The target is a conserved cytosolic protein from Lactobacillaceae, possibly a single domain of it: MNNYSYPIFPDWSKEELMDMMALYNAVESAYEDANGVNAEKVVKLYNRFREINPAKMEQKQIDRDFQNISDYSIYKTFQAATKAKTKNIRM

The starting binder is a nanobody, numbered sequentially along its chain: QVQLQESGGGLVQPGGSLRLSCAASGRISNEYVMSWFRQAPGKEREFVATAGGFSRMLFYADSVQGRFTVSRDNAKNTVYLQMNSLKPEDTAVYYCAIIQYTVDGERITYWGQGTQVTVSS

Predicted complex (target, then binder):
Amino acid sequence: MNNYSYPIFPDWSKEELMDMMALYNAVESAYEDANGVNAEKVVKLYNRFREINPAKMEQKQIDRDFQNISDYSIYKTFQAATKAKTKNIRM
Amino acid sequence: QVQLQESGGGLVQPGGSLRLSCAASGRISNEYVMSWFRQAPGKEREFVATAGGFSRMLFYADSVQGRFTVSRDNAKNTVYLQMNSLKPEDTAVYYCAIIQYTVDGERITYWGQGTQVTVSS
């Protein structure tokens, strides 16, 4: 079983951590679930991610670190969600 | 309503092992994350480990990295925490949580009742 050290910052409150974990899980679902993930939920979670981490450099670092570990892209999943023609998106 | 039932806690000597389980029942209509938190006496509840819906997304607090392993059986809606190399500072009530996010942007968190883990000689 692989242990991954995903980007979890000690500055995050418990609530912010929960919201970040929800985003990471939604991105995983976009890549792994045959039914995809709800596009509107992805957009809302991404917007929350930007609220939690308002510095763009930090946002890019988190996306880069997450992608290096998982091969999933948070940003590309968000882009797909904003362009969605259907309720769900798949990556 | 979602109900969470933890089990597997107990008294163990330093260096020992325990395996916690948490089964979810009830109506769970969206994708969700299953997490372990813990709370020692006089301290705030802290994050321990999380399993995403496809068990590829496993997260650990630095204090437990390499000693604890989280896993998930989606057929049973059950999350497990294998705790190895236990230390006295791991003594706490361990809580299972389900975390989900609605399409309306609302976070919903369900907590279990907790199971006591005590690491002492």
């Amino acid at each position: 079983m692989n242990n991954y050290s995903y980007p979890i910052f000690p500055d995050w409150s418990k609530e912010e951590l929960m919201d970040m974990m929800a985003l990471y899980n939604a991105v995983e679902s976009a890549y792994e679930d045959a039914n995809g993930v709800n596009a509107e939920k992805v957009v809302k979670l991404y917007n929350r991610f930007r609220e939690i981490n308002p510095a763009k450099m930090e946002q890019k670092q988190i996306d880069r670190d997450f992608q290096n570990i998982s091969d999933y892209s948070i940003y590309k999943t968000f882009q797909a969600a904003t362009k969605a023609k259907t309720k769900n998106i798949r990556m | 309503q979602v109900q969470l039932q933890e089990s597997g806690g107990g008294l163990v000597q330093p260096g020992g092992s325990l395996r916690l389980s948490c089964a979810a029942s009830g109506r769970i209509s969206n994708e969700y994350v299953m997490s372990w938190f813990r709370q020692a006496p006089g301290k705030e509840r802290e994050f321990v480990a999380t399993a995403g819906g496809f068990s590829r997304m496993l997260f650990y607090a630095d204090s437990v990295q390499g000693r604890f392993t989280v896993s998930r059986d989606n057929a049973k809606n059950t999350v497990y925490l294998q705790m190895n190399s236990l230390k006295p500072e791991d003594t706490a009530v361990y809580y299972c949580a389900i975390i989900q996010y609605t399409v309306d942007g609302e976070r919903i968190t369900y907590w279990g009742q907790g199971t006591q883990v005590t690491v002492s000689s």

All structures here are computed rather than measured, so every effect on binding is a prediction.

The first candidate carries L58->D in CDR2, and predicted binding is much weaker. The leucine only grazes the target's N2, Y4 and Y6, yet with aspartate the model cannot place the binder reliably. Those faint contacts do not explain so large an effect, and the starting design remains our template.

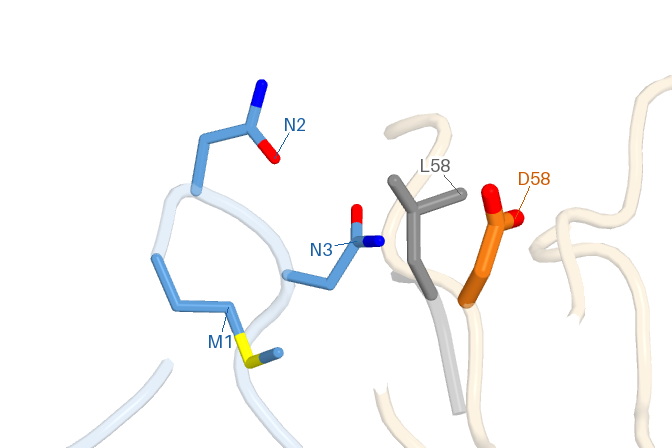
L58->D near the target's M1, N2 and N3, with the old side chain in gray, the new one in orange and target residues in blue. The close-ups each come from a single predicted structure, whose polar contacts are dashed; the description keeps to bonds found in a majority of the models.

One position back, we have M57->L, and the modelled interface improves. The methionine lies against the target's Y6, Y24, E28, F66 and Y72, a largely aromatic pocket. Leucine keeps these neighbors and adds a backbone hydrogen bond to E28. Being less flexible, it may fill the pocket at a smaller cost in lost motion. This candidate becomes the template.

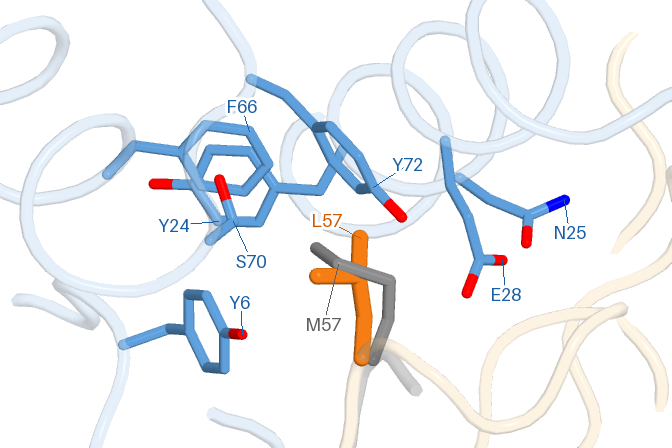
M57->L among the target's Y6, Y24, E28, F66 and Y72.

With N30->E + S55->T, predicted binding is essentially unchanged. In CDR1, a residue that skimmed the target's N25 and S29 now forms a salt bridge with K41, while position 55 in CDR2 stays at the fringe of E28. The binder's R56 gains hydrogen bonds, but its E31 loses one to the target's N25. A new salt bridge does not guarantee a net gain, and we keep the template.

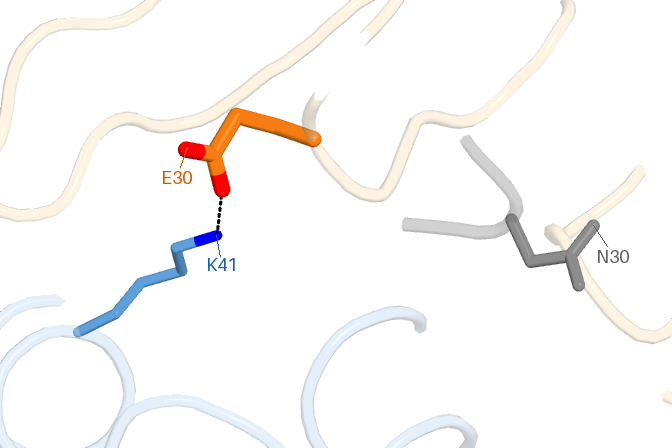
N30->E and the target's K41, with the old binder laid onto the new pose.

Next, S35->P + F59->Q is predicted to destabilize the complex. Proline at the end of CDR1 sits more closely against the target's M21. In CDR2, glutamine keeps the phenylalanine's contacts with the target's Y6 and I8 and hydrogen-bonds to the Y6 backbone, but no longer reaches Y24. A polar amide may be a poor substitute for a ring on this hydrophobic patch, though proline could also strain the fold. Neither substitution is kept.

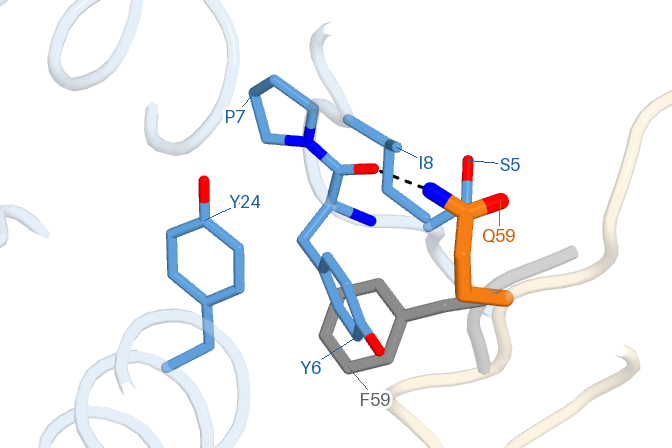
F59->Q beside the target's Y6, I8 and Y24.

Now consider V33->L in CDR1, for which predicted binding is stronger. Valine rests on the target's M21 and N25, and the longer leucine reaches A22 as well, plausibly filling spare room along that helix. The binder's R56 also gains a hydrogen bond to the target's Y72. Backbone hydrogen bonds from CDR2 to E28 disappear, so they seem dispensable. L33 joins L57 in the template.

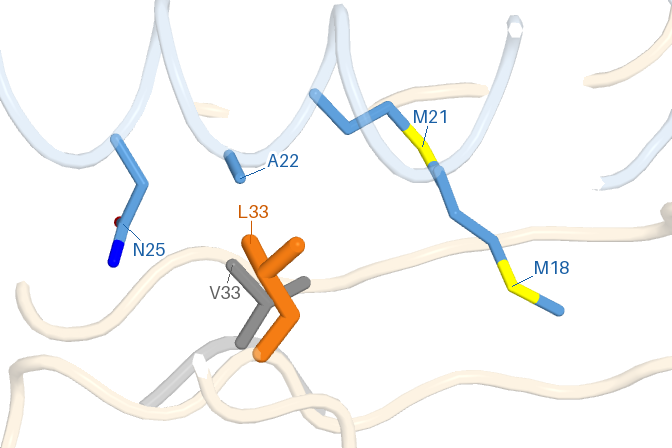
V33->L against the target's M21, A22 and N25.

In CDR3, under T102->D + R107->T, the modelled interface deteriorates. Position 102 scarcely meets the target's K41 in either form. The arginine, however, lies along the target's E15 and M18 and makes a salt bridge with D19, whereas threonine manages only a hydrogen bond to D19. Losing a long, positive side chain on this acidic stretch is the likelier cause, although the pair cannot prove it. The template stays.

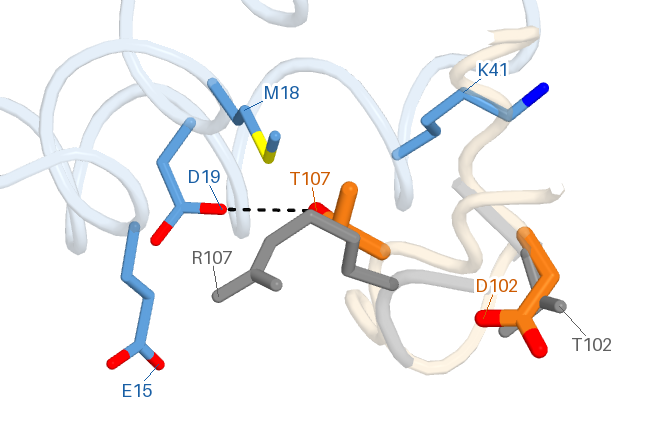
R107->T + T102->D, with the target's E15, M18, D19 and K41.

Staying in CDR3, D104->S gives weaker predicted binding. The aspartate has a backbone hydrogen bond with the target's K44, and serine leaves only a glancing contact. In this template, the negative charge may help hold the loop beside the lysine. The substitution is dropped.

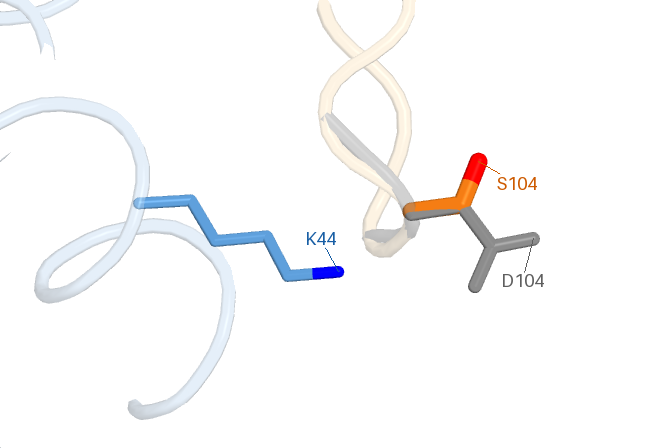
D104->S next to the target's K44.

The candidate L57->I + D104->N is predicted to destabilize the complex severely. Isoleucine touches the same target residues as leucine, Y6, Y24, E28 and F66, while asparagine loses the hydrogen bond to K44, as serine did. The contacts hardly account for the size of the drop. Isoleucine branches closer to the backbone and may fit the pocket awkwardly, but we cannot divide the blame, and the template is retained.

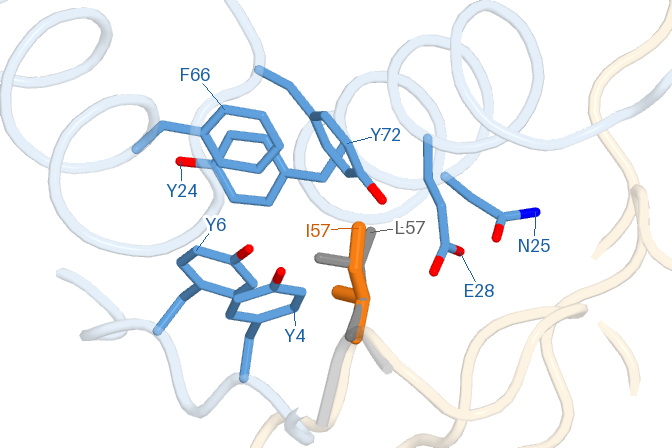
L57->I among the target's Y6, Y24, E28 and F66.

For F54->L in CDR2, the modelled interface holds level. The ring lies across the target's E28, E32 and D33, and leucine still covers the first two. Elsewhere, the binder's Y101 gains hydrogen bonds to the target's backbone, while its D104 approaches the like-charged E40. An aromatic ring seems optional here, but with no advantage to leucine, F54 stays.

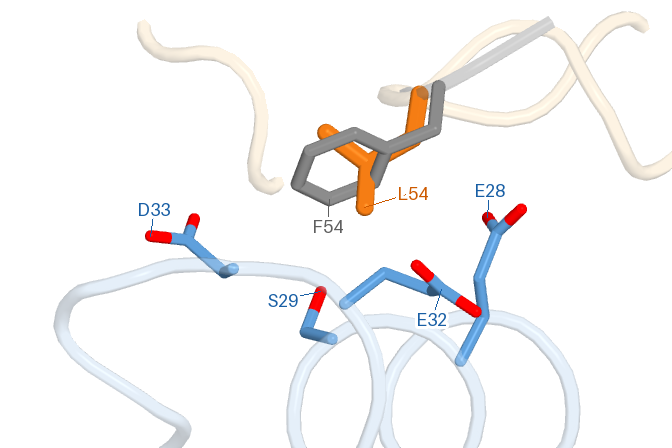
F54->L over the target's E28, E32 and D33.

Back in CDR1, predicted binding weakens with N30->I. In the present template, asparagine makes a backbone hydrogen bond to the target's N25 and another hydrogen bond to D33. Isoleucine keeps the first, but its side chain cannot supply the second. Since glutamate was tolerated in an earlier pair, this edge probably prefers a polar residue. We keep N30.

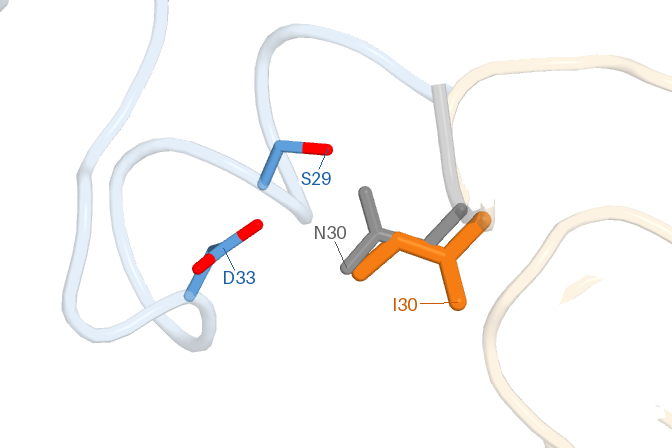
N30->I near the target's S29 and D33.

Then comes R56->S + L57->R, and the modelled interface deteriorates sharply. Serine gives up the hydrogen bond to the target's Y72. The new arginine at 57 forms a salt bridge with E32 and still touches E28, but abandons Y6, Y24 and F66. The binder's N30 and E31 also lose their hydrogen bonds to the target's N25. The salt bridge apparently cannot repay these losses, including that of the aromatic pocket, so the template stands.

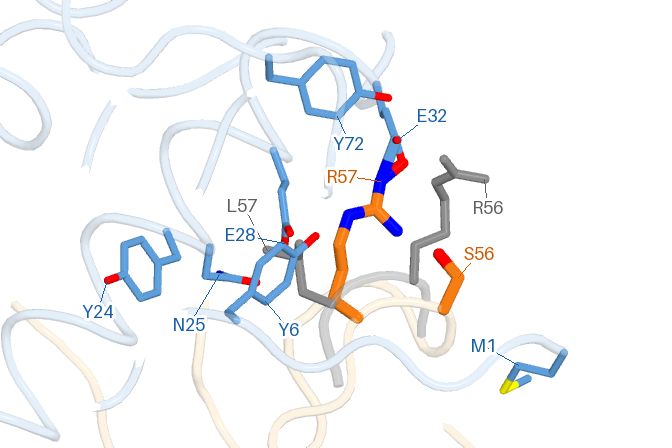
L57->R + R56->S, with the target's Y6, Y24, E28, E32 and Y72.

Returning to position 54, F54->P leads to weaker predicted binding. Of the ring's partners on the target, proline retains E28 and loses E32 and D33, and the hydrogen bonds from CDR1 to N25 go too. Leucine, which still reached E32, was tolerated, so proline may be too short, or its rigid backbone may distort the loop. It is not carried forward.

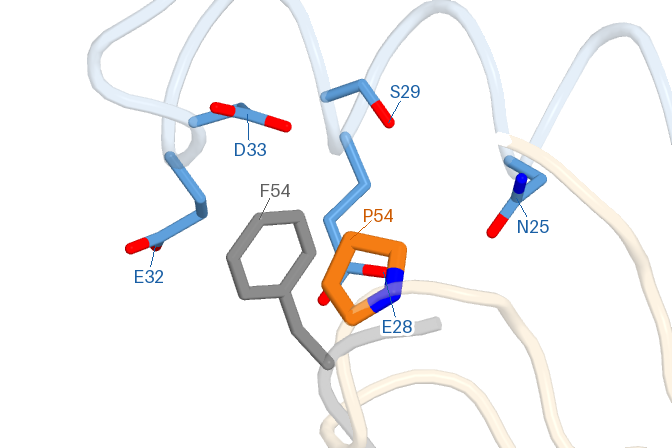
F54->P beside the target's E28, E32 and D33.

The substitution L58->F is predicted to destabilize the complex. Where leucine brushes the target's Y4 and Y6, phenylalanine settles against N3, and the binder's neighboring L57 trades the target's F66 for N25. Both a charged and an aromatic replacement have now fared worse, suggesting that L58 helps shape CDR2 despite its slight contact. It stays in the template.

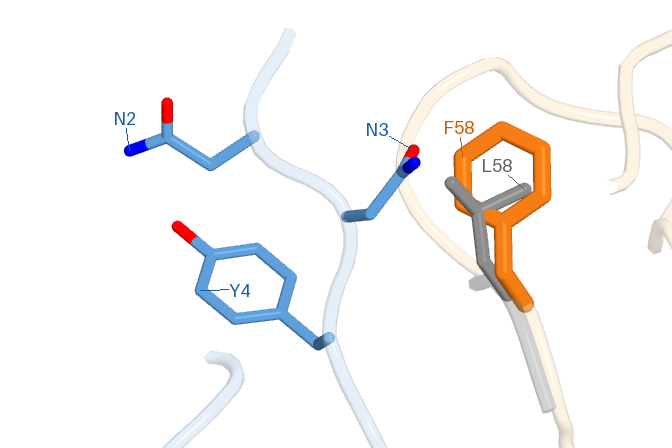
L58->F near the target's N2, N3 and Y4.

With V103->D + T109->I in CDR3, predicted binding is stronger. Valine simply leans on the target's N38, whereas aspartate also hydrogen-bonds to it and gains a backbone-to-backbone hydrogen bond with K41. Isoleucine turns a marginal contact with the target's M18 into real packing, as the binder's W111 lets go of that methionine. The binder's Y101 adds hydrogen bonds to the target's M18, D19 and K41. Each substitution suits its surroundings, one polar and one hydrophobic, so either may contribute. Both enter the template.

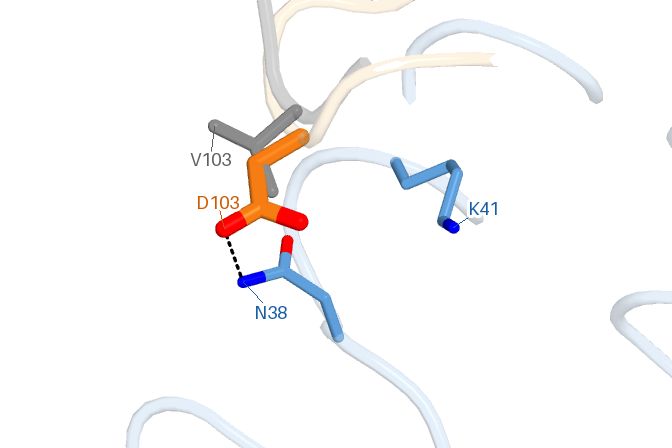
V103->D beside the target's N38 and K41.

The modelled interface improves with Y32->D + S55->G. Position 32 in CDR1 only skirts the target's N25, before and after. Serine 55 in CDR2 has no consistent partner, and glycine just brushes the target's N2. The binder's D104 even loses its hydrogen bond to the target's K44. The contacts do not explain the gain, though glycine might ease the CDR2 turn. The pair is adopted together.

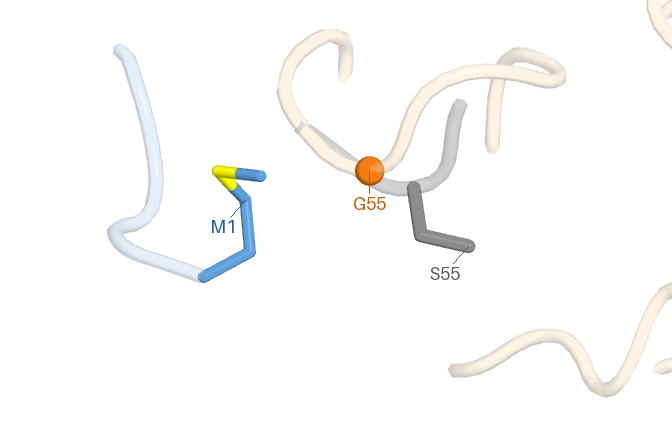
S55->G near the target's M1.

For T102->S + D104->S, predicted binding is about the same. Position 102 stays at the margin of the target's K41, and serine at 104 removes a negative charge near the target's E40. Why is D104->S tolerated this time? In this template the hydrogen bond to K44 is already gone, so there may be little left to lose, although serine 102 could also play a part. The template is unchanged.

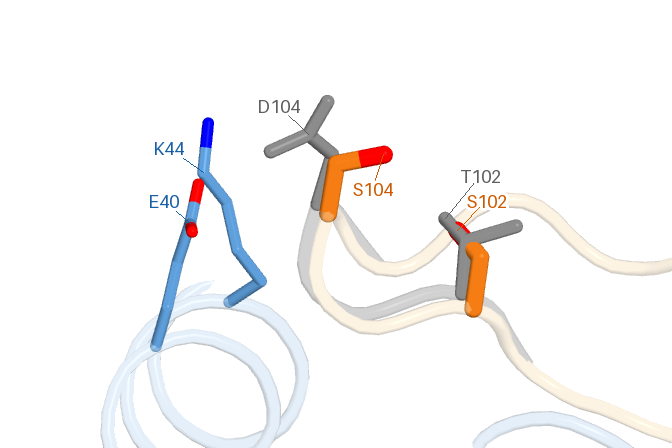
D104->S + T102->S, with the target's E40 and K44.

The pair I28->V + T102->S is predicted to leave the complex about as stable as before. Neither side chain at 28, in CDR1, holds a lasting contact with the target, and position 102 again only grazes K41. Trimming these peripheral residues appears to matter little, and neither change is kept.

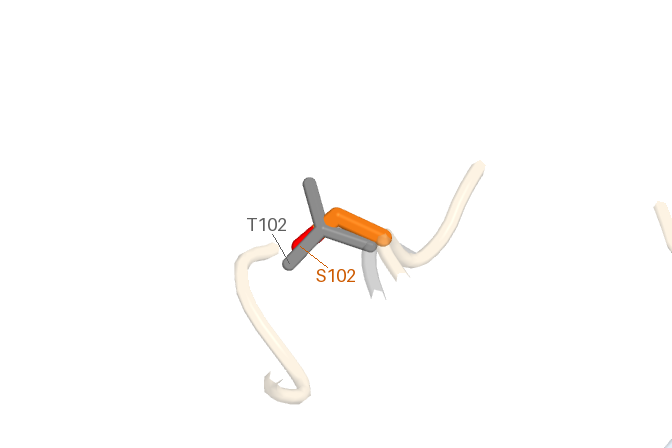
T102->S, with no target residue close enough to be drawn.

With T102->S + I108->T, the modelled interface neither improves nor deteriorates. Position 108 in CDR3 has no steady target partner, whether hydrophobic or polar, and serine 102 remains on the outskirts of the target's K41. We keep the template.

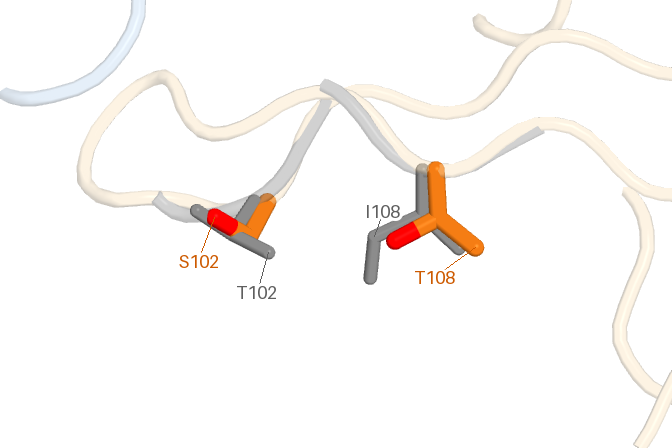
T102->S + I108->T, with no target residue close enough to be drawn.

That template is the best design overall, with a confidently modelled interface and much stronger predicted binding than the start. It carries Y32->D + V33->L + S55->G + M57->L + V103->D + T109->I.

Its sequence is: QVQLQESGGGLVQPGGSLRLSCAASGRISNEDLMSWFRQAPGKEREFVATAGGFGRLLFYADSVQGRFTVSRDNAKNTVYLQMNSLKPEDTAVYYCAIIQYTDDGERIIYWGQGTQVTVSS

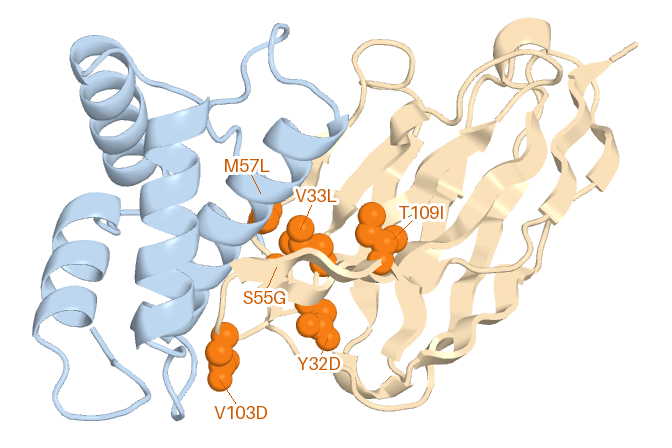
The final complex, with the target in pale blue, the binder in pale orange and the side chains that differ from the start as orange spheres.

So what does this target want? The predictions favor hydrophobic cover along its helical face from L17 to A22. The binder's F47, T50, F59 and L33 gather around the target's M21, while its I99 and I109 cover M18. Leucine is preferred to valine at binder position 33, and to methionine at 57, beside the target's Y6 and Y24. At 54, phenylalanine or leucine can lie across the target's E28 and E32.

Around that core, the predictions favor matched polar partners. The binder's R56 meets the target's E32 and Y72, R107 meets D19, E31 meets K41, and D103 meets N38, with the binder's Y101 adding hydrogen bonds around the target's D19. D32 and G55 help as a pair for unclear reasons, while binder positions 28, 102 and 108 tolerate the small changes tried.

The predictions argue against aspartate or phenylalanine at 58, proline at 54 and isoleucine at 30. On the less certain evidence of paired substitutions, they also discourage isoleucine or arginine at 57, glutamine at 59, and giving up either R56 or R107. Position 104 appears to depend on context, so judge it by whether it still engages the target's K44.